User: The target is Elongin-B: MDVFLMIRRHKTTTIFMDAKESSTVFELKCIVEGIIKRQPEEQRLYKDDQLLNDGKTLGECGFTSQTARPQTPATVGLAFRADDTVEALLIEPFSSPRSFQM

The starting minibinder is: DNEPTIILYGKGPATLKIYEEREKILIEILRDLGYEVLSAEIKEEPGPSPRASLEIRFRSKKTGKEFSLIVTASDRVFRLRLEDLKKELKEENQ

This is the structural model for those sequences.
């Protein structure tokens, strides 16, 4: 069964895709690696605020063909390990470093 | 990584002719929604199964914000994602 996803990293990346409900979170990370060039080990995927376990299927995480529909794709949160740097977590709640970069 | 990137991804066969048609469709949609197309390019990507992709860079006429759109989708995914894309881009210009 197909599930339709919107994988979204805060204000930078949005990926619209479909996957099999029987696919694992790790397998999804491998597909995302091919798109954004970040290893699965660097990726954190979320449903709402809950971190998803690599070994679980998308269906086990609550992504079903009934809830992740083509016209209303389910949202998967995406973050990288680097997004959790000590400096970012402790001292820059409102900073946007991307405004300095190209 | 400096500009927001939207990706329509899906496995499946797609010909160069299909990507050319998609390019025309997307350029029209972007212009209708108040965007200026800066570039559009169809590329073939190397890999174990060669595939094409469509890259469009565009800018909101209202805000000046620039975006990238990347499409590697099958026809099924492309058709389904057009409505999501329109909604996202319309909200971005609100």
């Amino acid at each position: 069964m197909d599930v339709f996803l919107m994988i979204r990293r805060h204000k930078t990346t949005t990926i619209f895709m479909d996957a099999k409900e029987s696919s694992t979170v790790f397998e999804l990370k491998c597909i995302v690696e091919g798109i954004i060039k970040r290893q699965p080990e660097e990726q954190r995927l979320y449903k709402d605020d809950q971190l998803l376990n690599d070994g679980k299927t998308l269906g086990e995480c609550g992504f079903t063909s009934q809830t992740a529909r083509p016209q209303t794709p389910a949202t998967v949160g995406l973050a990288f390990r680097a997004d959790d740097t000590v400096e970012a977590l402790l001292i820059e709640p409102f900073s946007s470093p991307r405004s300095f970069q190209m | 990584d400096n500009e927001p990137t939207i990706i329509l991804y899906g496995k499946g066969p797609a010909t160069l002719k299909i990507y050319e048609e998609r390019e025309k469709i997307l350029i029209e949609i972007l212009r209708d929604l108040g965007y200026e197309v800066l570039s559009a390019e169809i590329k073939e990507e190397p890999g174990p199964s060669p595939r094409a992709s469509l890259e469009i860079r565009f800018r909101s006429k209202k805000t000046g914000k620039e975006f990238s759109l990347i499409v590697t989708a099958s026809d099924r995914v492309f058709r389904l994602r057009l409505e999501d894309l329109k909604k996202e881009l319309k909200e971005e210009n609100q």

The structures and binding effects discussed here, however plausible, are computed rather than measured.

Binder I6, on the first strand, rests against target F16. Does I6V leave the predicted affinity intact?

Advisor: No, predicted affinity drops sharply, and the binder no longer has a reliable placement. Valine is one carbon shorter, so it may cover the target's aromatic ring less well. The start remains the incumbent.

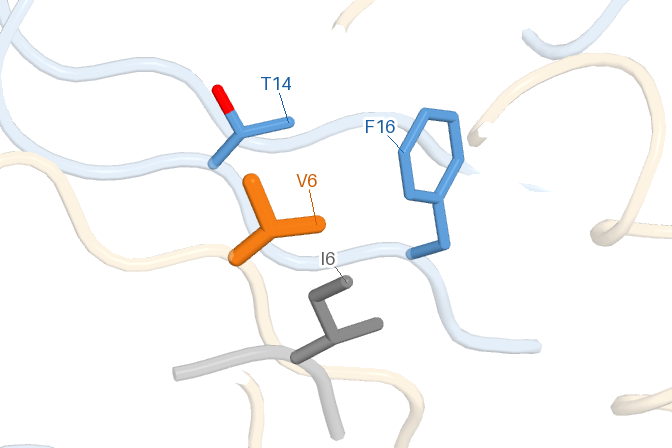
Binder mutation I6V is shown with target T14 and F16, with the old side chain gray, the new one orange and target residues blue. Only one of the repeated predictions is pictured each time, with dashes for its possible hydrogen bonds; some don't hold up in repeat predictions, and the text doesn't count them.

User: Binder T5, on the same strand, makes backbone hydrogen bonds with target T12 and T14. Is modelled binding diminished in the T5S variant?

Advisor: Yes, it is predicted to be greatly diminished, and no convincing complex forms. Serine can make the same backbone bonds, so the loss may reflect threonine's stronger preference for strands.

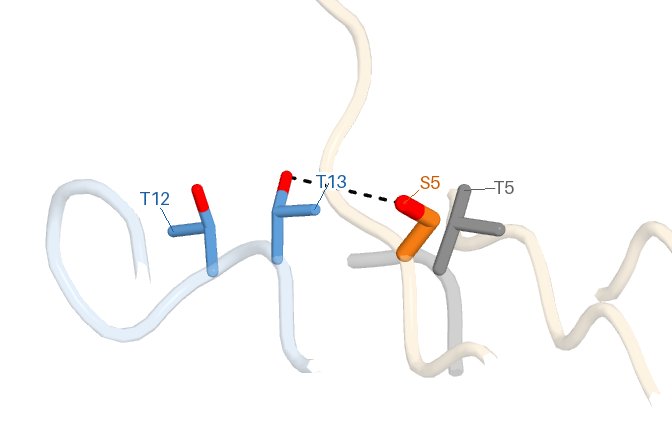
Binder mutation T5S is shown with target T12 and T13.

User: Binder E23, in the first helix, has no lasting contact with the target. Would you estimate that E23K strengthens, weakens or preserves binding?

Advisor: It weakens binding, by this estimate. The lysine makes no regular contact either, so the interface does not explain the loss.

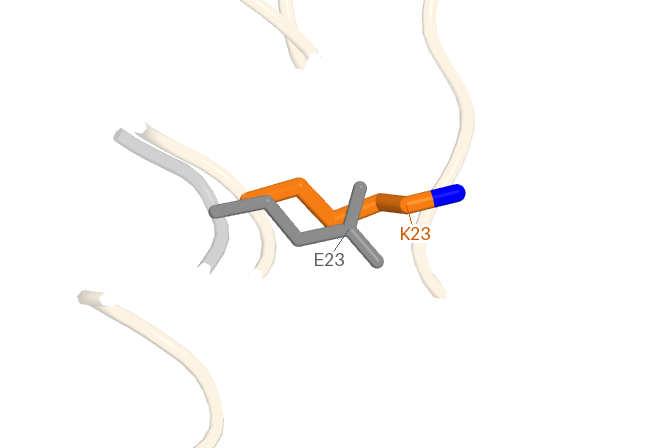
Binder mutation E23K is shown, with no target residue near enough to draw.

User: Binder loop residue E3 grazes target T12. Binder I7 pairs its backbone with target T14 and F16 and lays its side chain on I15 and I35. Does E3S/I7M leave the computed affinity intact?

Advisor: No, computed affinity falls steeply, and the binder's position becomes uncertain. A long, flexible methionine may fit poorly against the target's isoleucines, but this round cannot separate the two mutations.

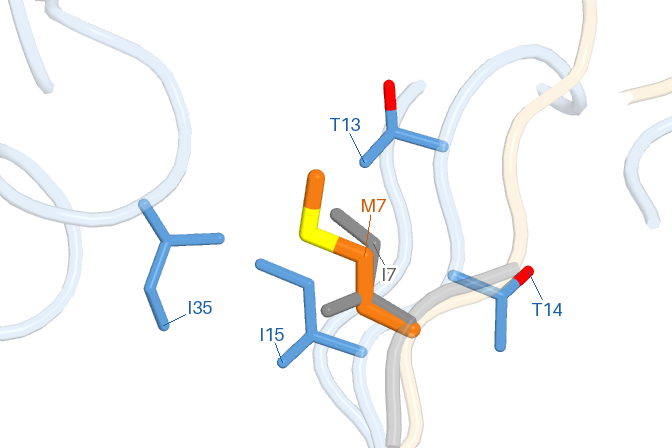
Binder mutation I7M is shown with target T13, T14, I15 and I35.

User: Is predicted binding diminished if that same strand-pairing residue alone changes, as I7P?

Advisor: Yes, predicted binding is diminished. The binder docks differently, and its P7 holds no consistent contact. Proline lacks a backbone amide hydrogen and fits strands badly, which probably disrupts the pairing.

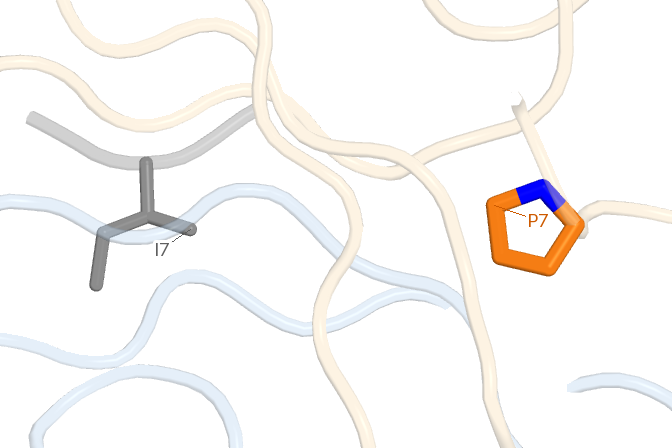
Binder mutation I7P is shown with the old binder laid onto the new pose and no target residue in range.

User: Binder D1, in a loop, forms a salt bridge with target R9. What is your best estimate of how D1T affects binding?

Advisor: It weakens it greatly, by this estimate, leaving no dependable docking arrangement. Neutral threonine cannot replace the charge pair, which the starting design may rely on.

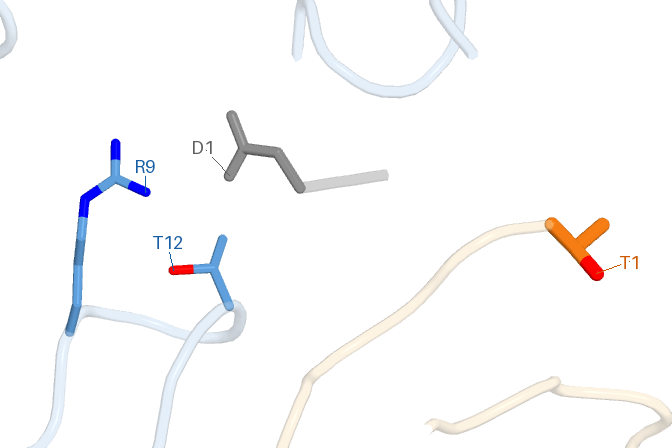
Binder mutation D1T is shown with target R9 and T12, the variant laid onto the earlier pose.

User: Binder E88, in the second helix, forms a salt bridge with target R8. Does E88L leave the predicted affinity intact?

Advisor: No, predicted affinity actually increases, and this variant becomes the incumbent. Binder L88 only brushes target R8 and T14, so the contacts say little about why. A nonpolar, helix-friendly side chain may suit this spot better than an acid.

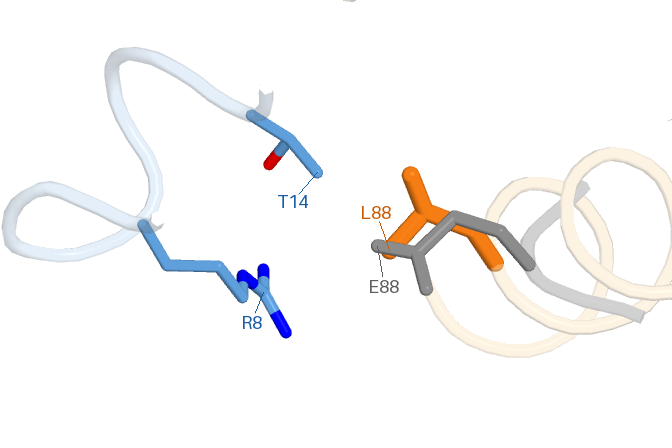
Binder mutation E88L is shown with target R8 and T14.

User: Back at binder I6, which leans on target F16, is modelled binding diminished by adding I6T?

Advisor: Yes, modelled binding is severely diminished. The binder shifts, and its T6 has no stable contact. Threonine and valine both keep isoleucine's branching but are smaller, suggesting that nonpolar bulk matters here.

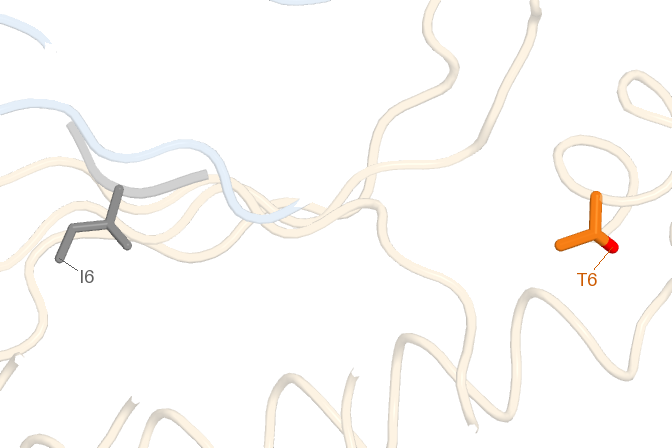
Binder mutation I6T is shown with the old binder laid onto the new pose and no target residue nearby.

User: Binder I7 bonds to the backbone of target T14 and F16 and touches I15 and I35. Do you expect I7V to strengthen, weaken or preserve binding?

Advisor: It preserves it, by this estimate, and the incumbent stays. Binder V7 keeps the same hydrogen bonds and nonpolar partners, probably because valine is also branched and well suited to a strand.

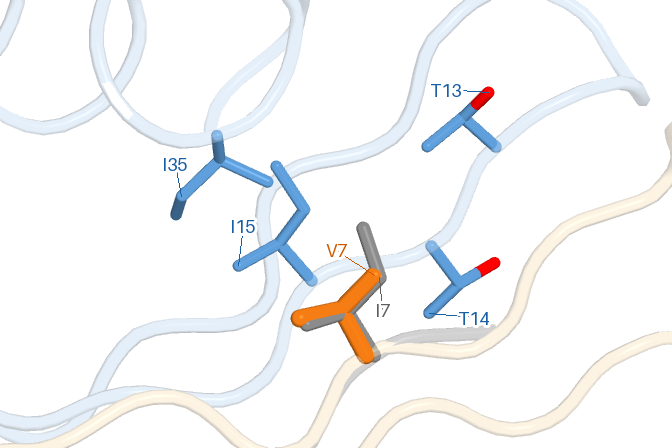
Binder mutation I7V is shown with target T13, T14, I15 and I35.

User: Binder L8, on the first strand, sits against target F16, while binder L88 skims target R8 and T14. Does L8P/L88D leave the computed affinity intact?

Advisor: No, computed affinity plunges, and no trustworthy complex emerges. Proline could distort the strand, and aspartate is charged and forms helices poorly. Either or both may be responsible.

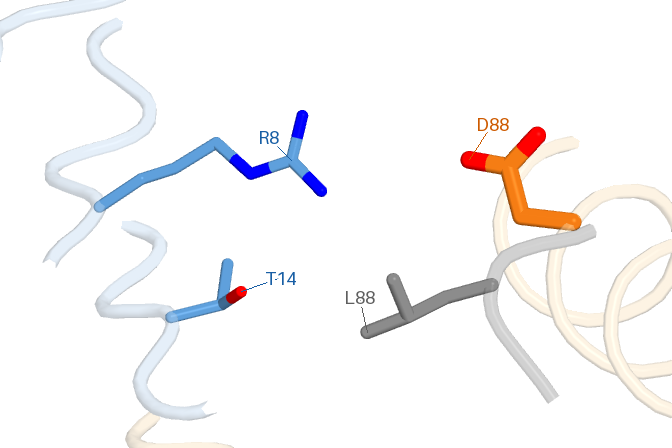
Binder mutation L88D is shown with target R8 and T14.

User: Is predicted binding diminished by I7A, which trims the binder side chain lying on target I15 and I35?

Advisor: No, it is predicted to be essentially undiminished, though the incumbent stays. The binder shifts, and its A7 has no persistent contact, so the contacts do not explain this tolerance. A large side chain seems dispensable here, although it may help hold the original pose.

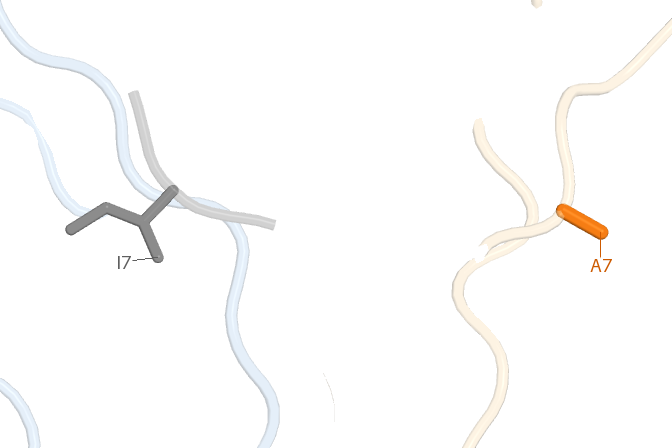
Binder mutation I7A is shown with the old binder laid onto the new pose and no target residue close enough to draw.

User: Binder R76, in the second helix, forms a salt bridge with target D18. What is your estimate for binding with R76M?

Advisor: It is preserved, by this estimate, and the mutation is not kept. The pose moves, and binder M76 lies against target D18. That contact or the repositioning may offset the lost charge pair.

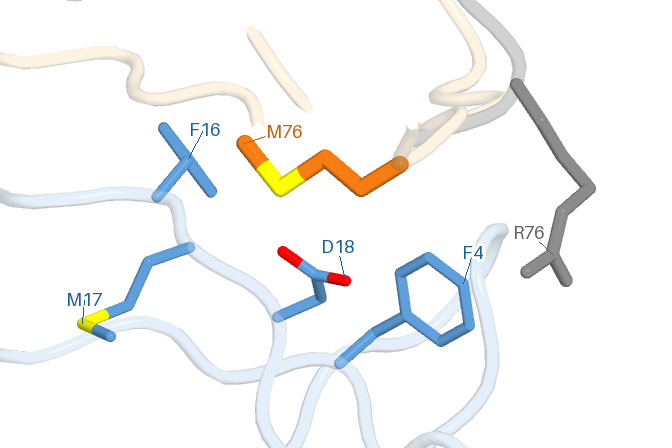
Binder mutation R76M is shown with target F4, F16, M17 and D18, the old binder laid onto the new pose.

User: Binder E23 still makes no regular contact with the target. Does E23K, now on top of E88L, leave the predicted affinity intact?

Advisor: No, predicted affinity rises, making E23K/E88L the incumbent. Binder K23 gains no lasting contact, so the interface explains neither this gain nor the earlier loss. Any effect of the charge reversal appears indirect and dependent on the rest of the binder.

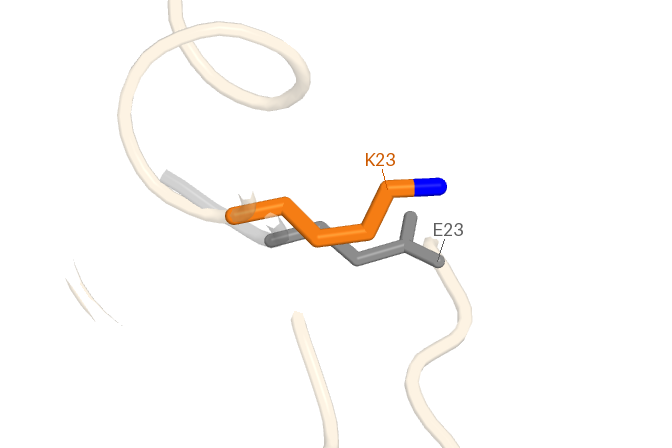
Binder mutation E23K is shown, with no target residue within drawing distance.

User: Binder Y9, on the first strand, bonds to the backbone of target F16 and nestles against M17, I31 and I35. Is modelled binding diminished in the Y9F variant?

Advisor: Yes, modelled binding is diminished. Binder F9 keeps all those contacts, so they leave the loss unexplained. The missing hydroxyl evidently contributes something, perhaps by suiting a partly exposed edge of the patch.

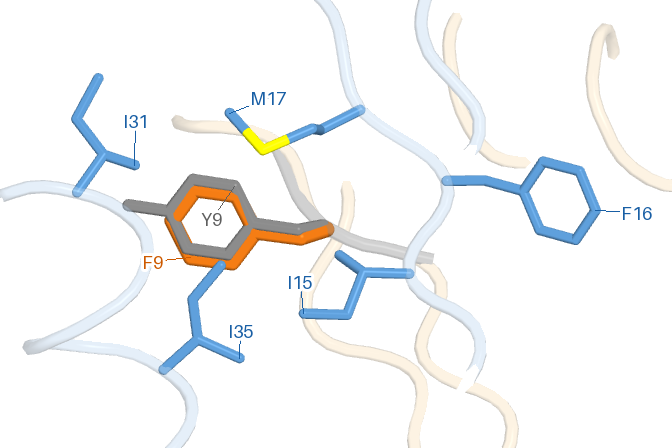
Binder mutation Y9F is shown with target I15, F16, M17, I31 and I35.

User: Y9A removes the binder's ring from that patch altogether. Would you estimate that it strengthens, weakens or preserves binding?

Advisor: It weakens it greatly, by this estimate. Binder A9 retains the backbone bond to target F16 but loses M17, I31 and I35. A methyl group is probably too small to bury that hydrophobic surface.

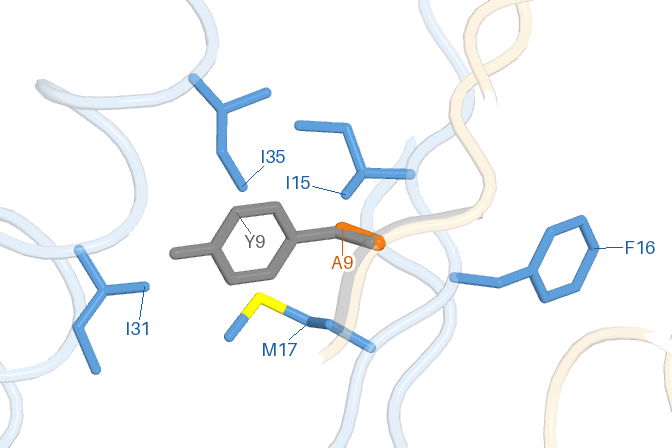
Binder mutation Y9A is shown with target I15, F16, M17, I31 and I35.

User: Binder R81 and D84, in the second helix, both touch target F16. Does R81Q/D84A leave the computed affinity intact?

Advisor: No, computed affinity increases, and both mutations join the incumbent. Binder Q81 meets target F4, F16 and P70, and binder A84 meets target F16, Q71 and P73. Binder E92 also gains a salt bridge with target R8. Uncharged residues may let the helix settle onto this largely nonpolar surface, though neither mutation can be credited alone.

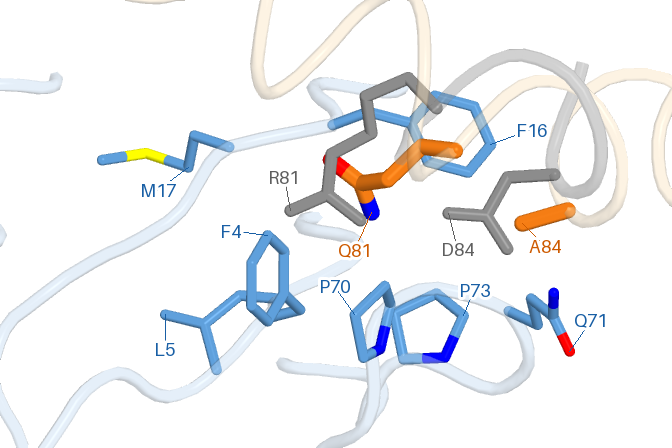
Binder mutations R81Q/D84A are shown with target F4, L5, F16, M17, P70, Q71 and P73.

User: Binder L88 now rests on target T14 and F16. Is predicted binding diminished in the L88F variant?

Advisor: No, predicted binding is about the same, and the incumbent keeps leucine. Binder F88 touches target R8 as well as T14 and F16, suggesting room for a larger nonpolar group but little benefit from it.

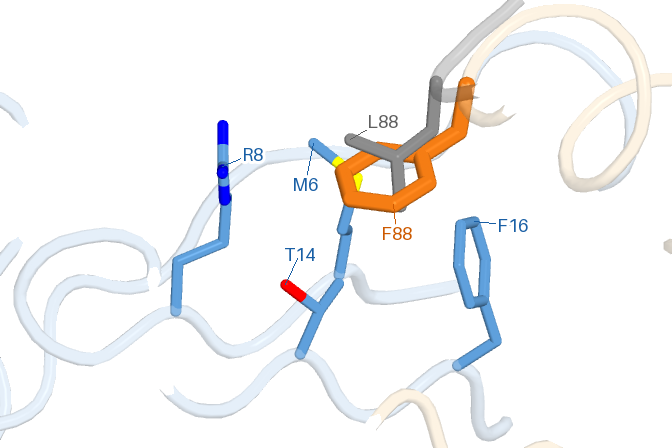
Binder mutation L88F is shown with target M6, R8, T14 and F16.

User: Which design comes out best overall?

Advisor: The E23K/R81Q/D84A/E88L variant, which has a confidently modelled interface and is predicted to bind far better than the start: DNEPTIILYGKGPATLKIYEERKKILIEILRDLGYEVLSAEIKEEPGPSPRASLEIRFRSKKTGKEFSLIVTASDRVFRLQLEALKKLLKEENQ

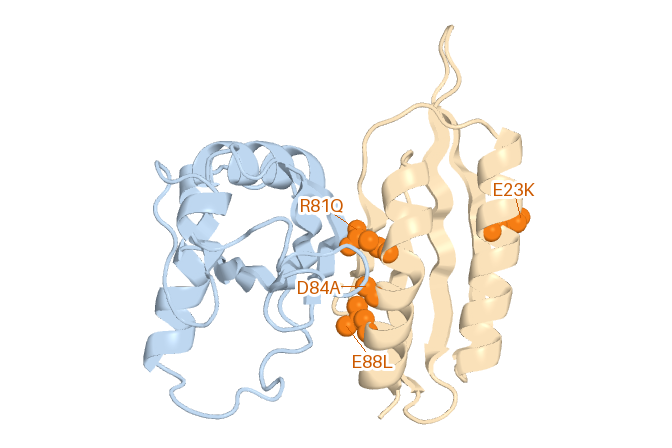
The whole final complex is shown with the target pale blue, the binder pale orange and the side chains that differ from the start as orange spheres.

User: What does this target want from a binder?

Advisor: The predictions favor a strand whose backbone pairs with target T12, T14 and F16 through binder positions 5, 7 and 9. They prefer threonine to serine at 5, and tyrosine at 9 to cover target M17, I31 and I35. Isoleucine or valine at 7 keeps the contacts with target I15 and I35, while alanine is tolerated with a shifted pose. Binder I6 and L8 supply nonpolar bulk against target F16.

On the binder's second helix, the predictions favor uncharged residues facing target F4, F16 and the P70 to P73 loop: L80, the Q81 and A84 pair, and leucine or phenylalanine at 88. Salt bridges flank this patch, from binder E92 to target R8 and from binder R76 to target D2 and D18, though methionine is tolerated at 76.

They argue against proline in the strand, smaller side chains at binder positions 6 and 9, and an acid at 88. Replacing binder D1 also calls for caution, since threonine there is predicted to be very costly in the starting design.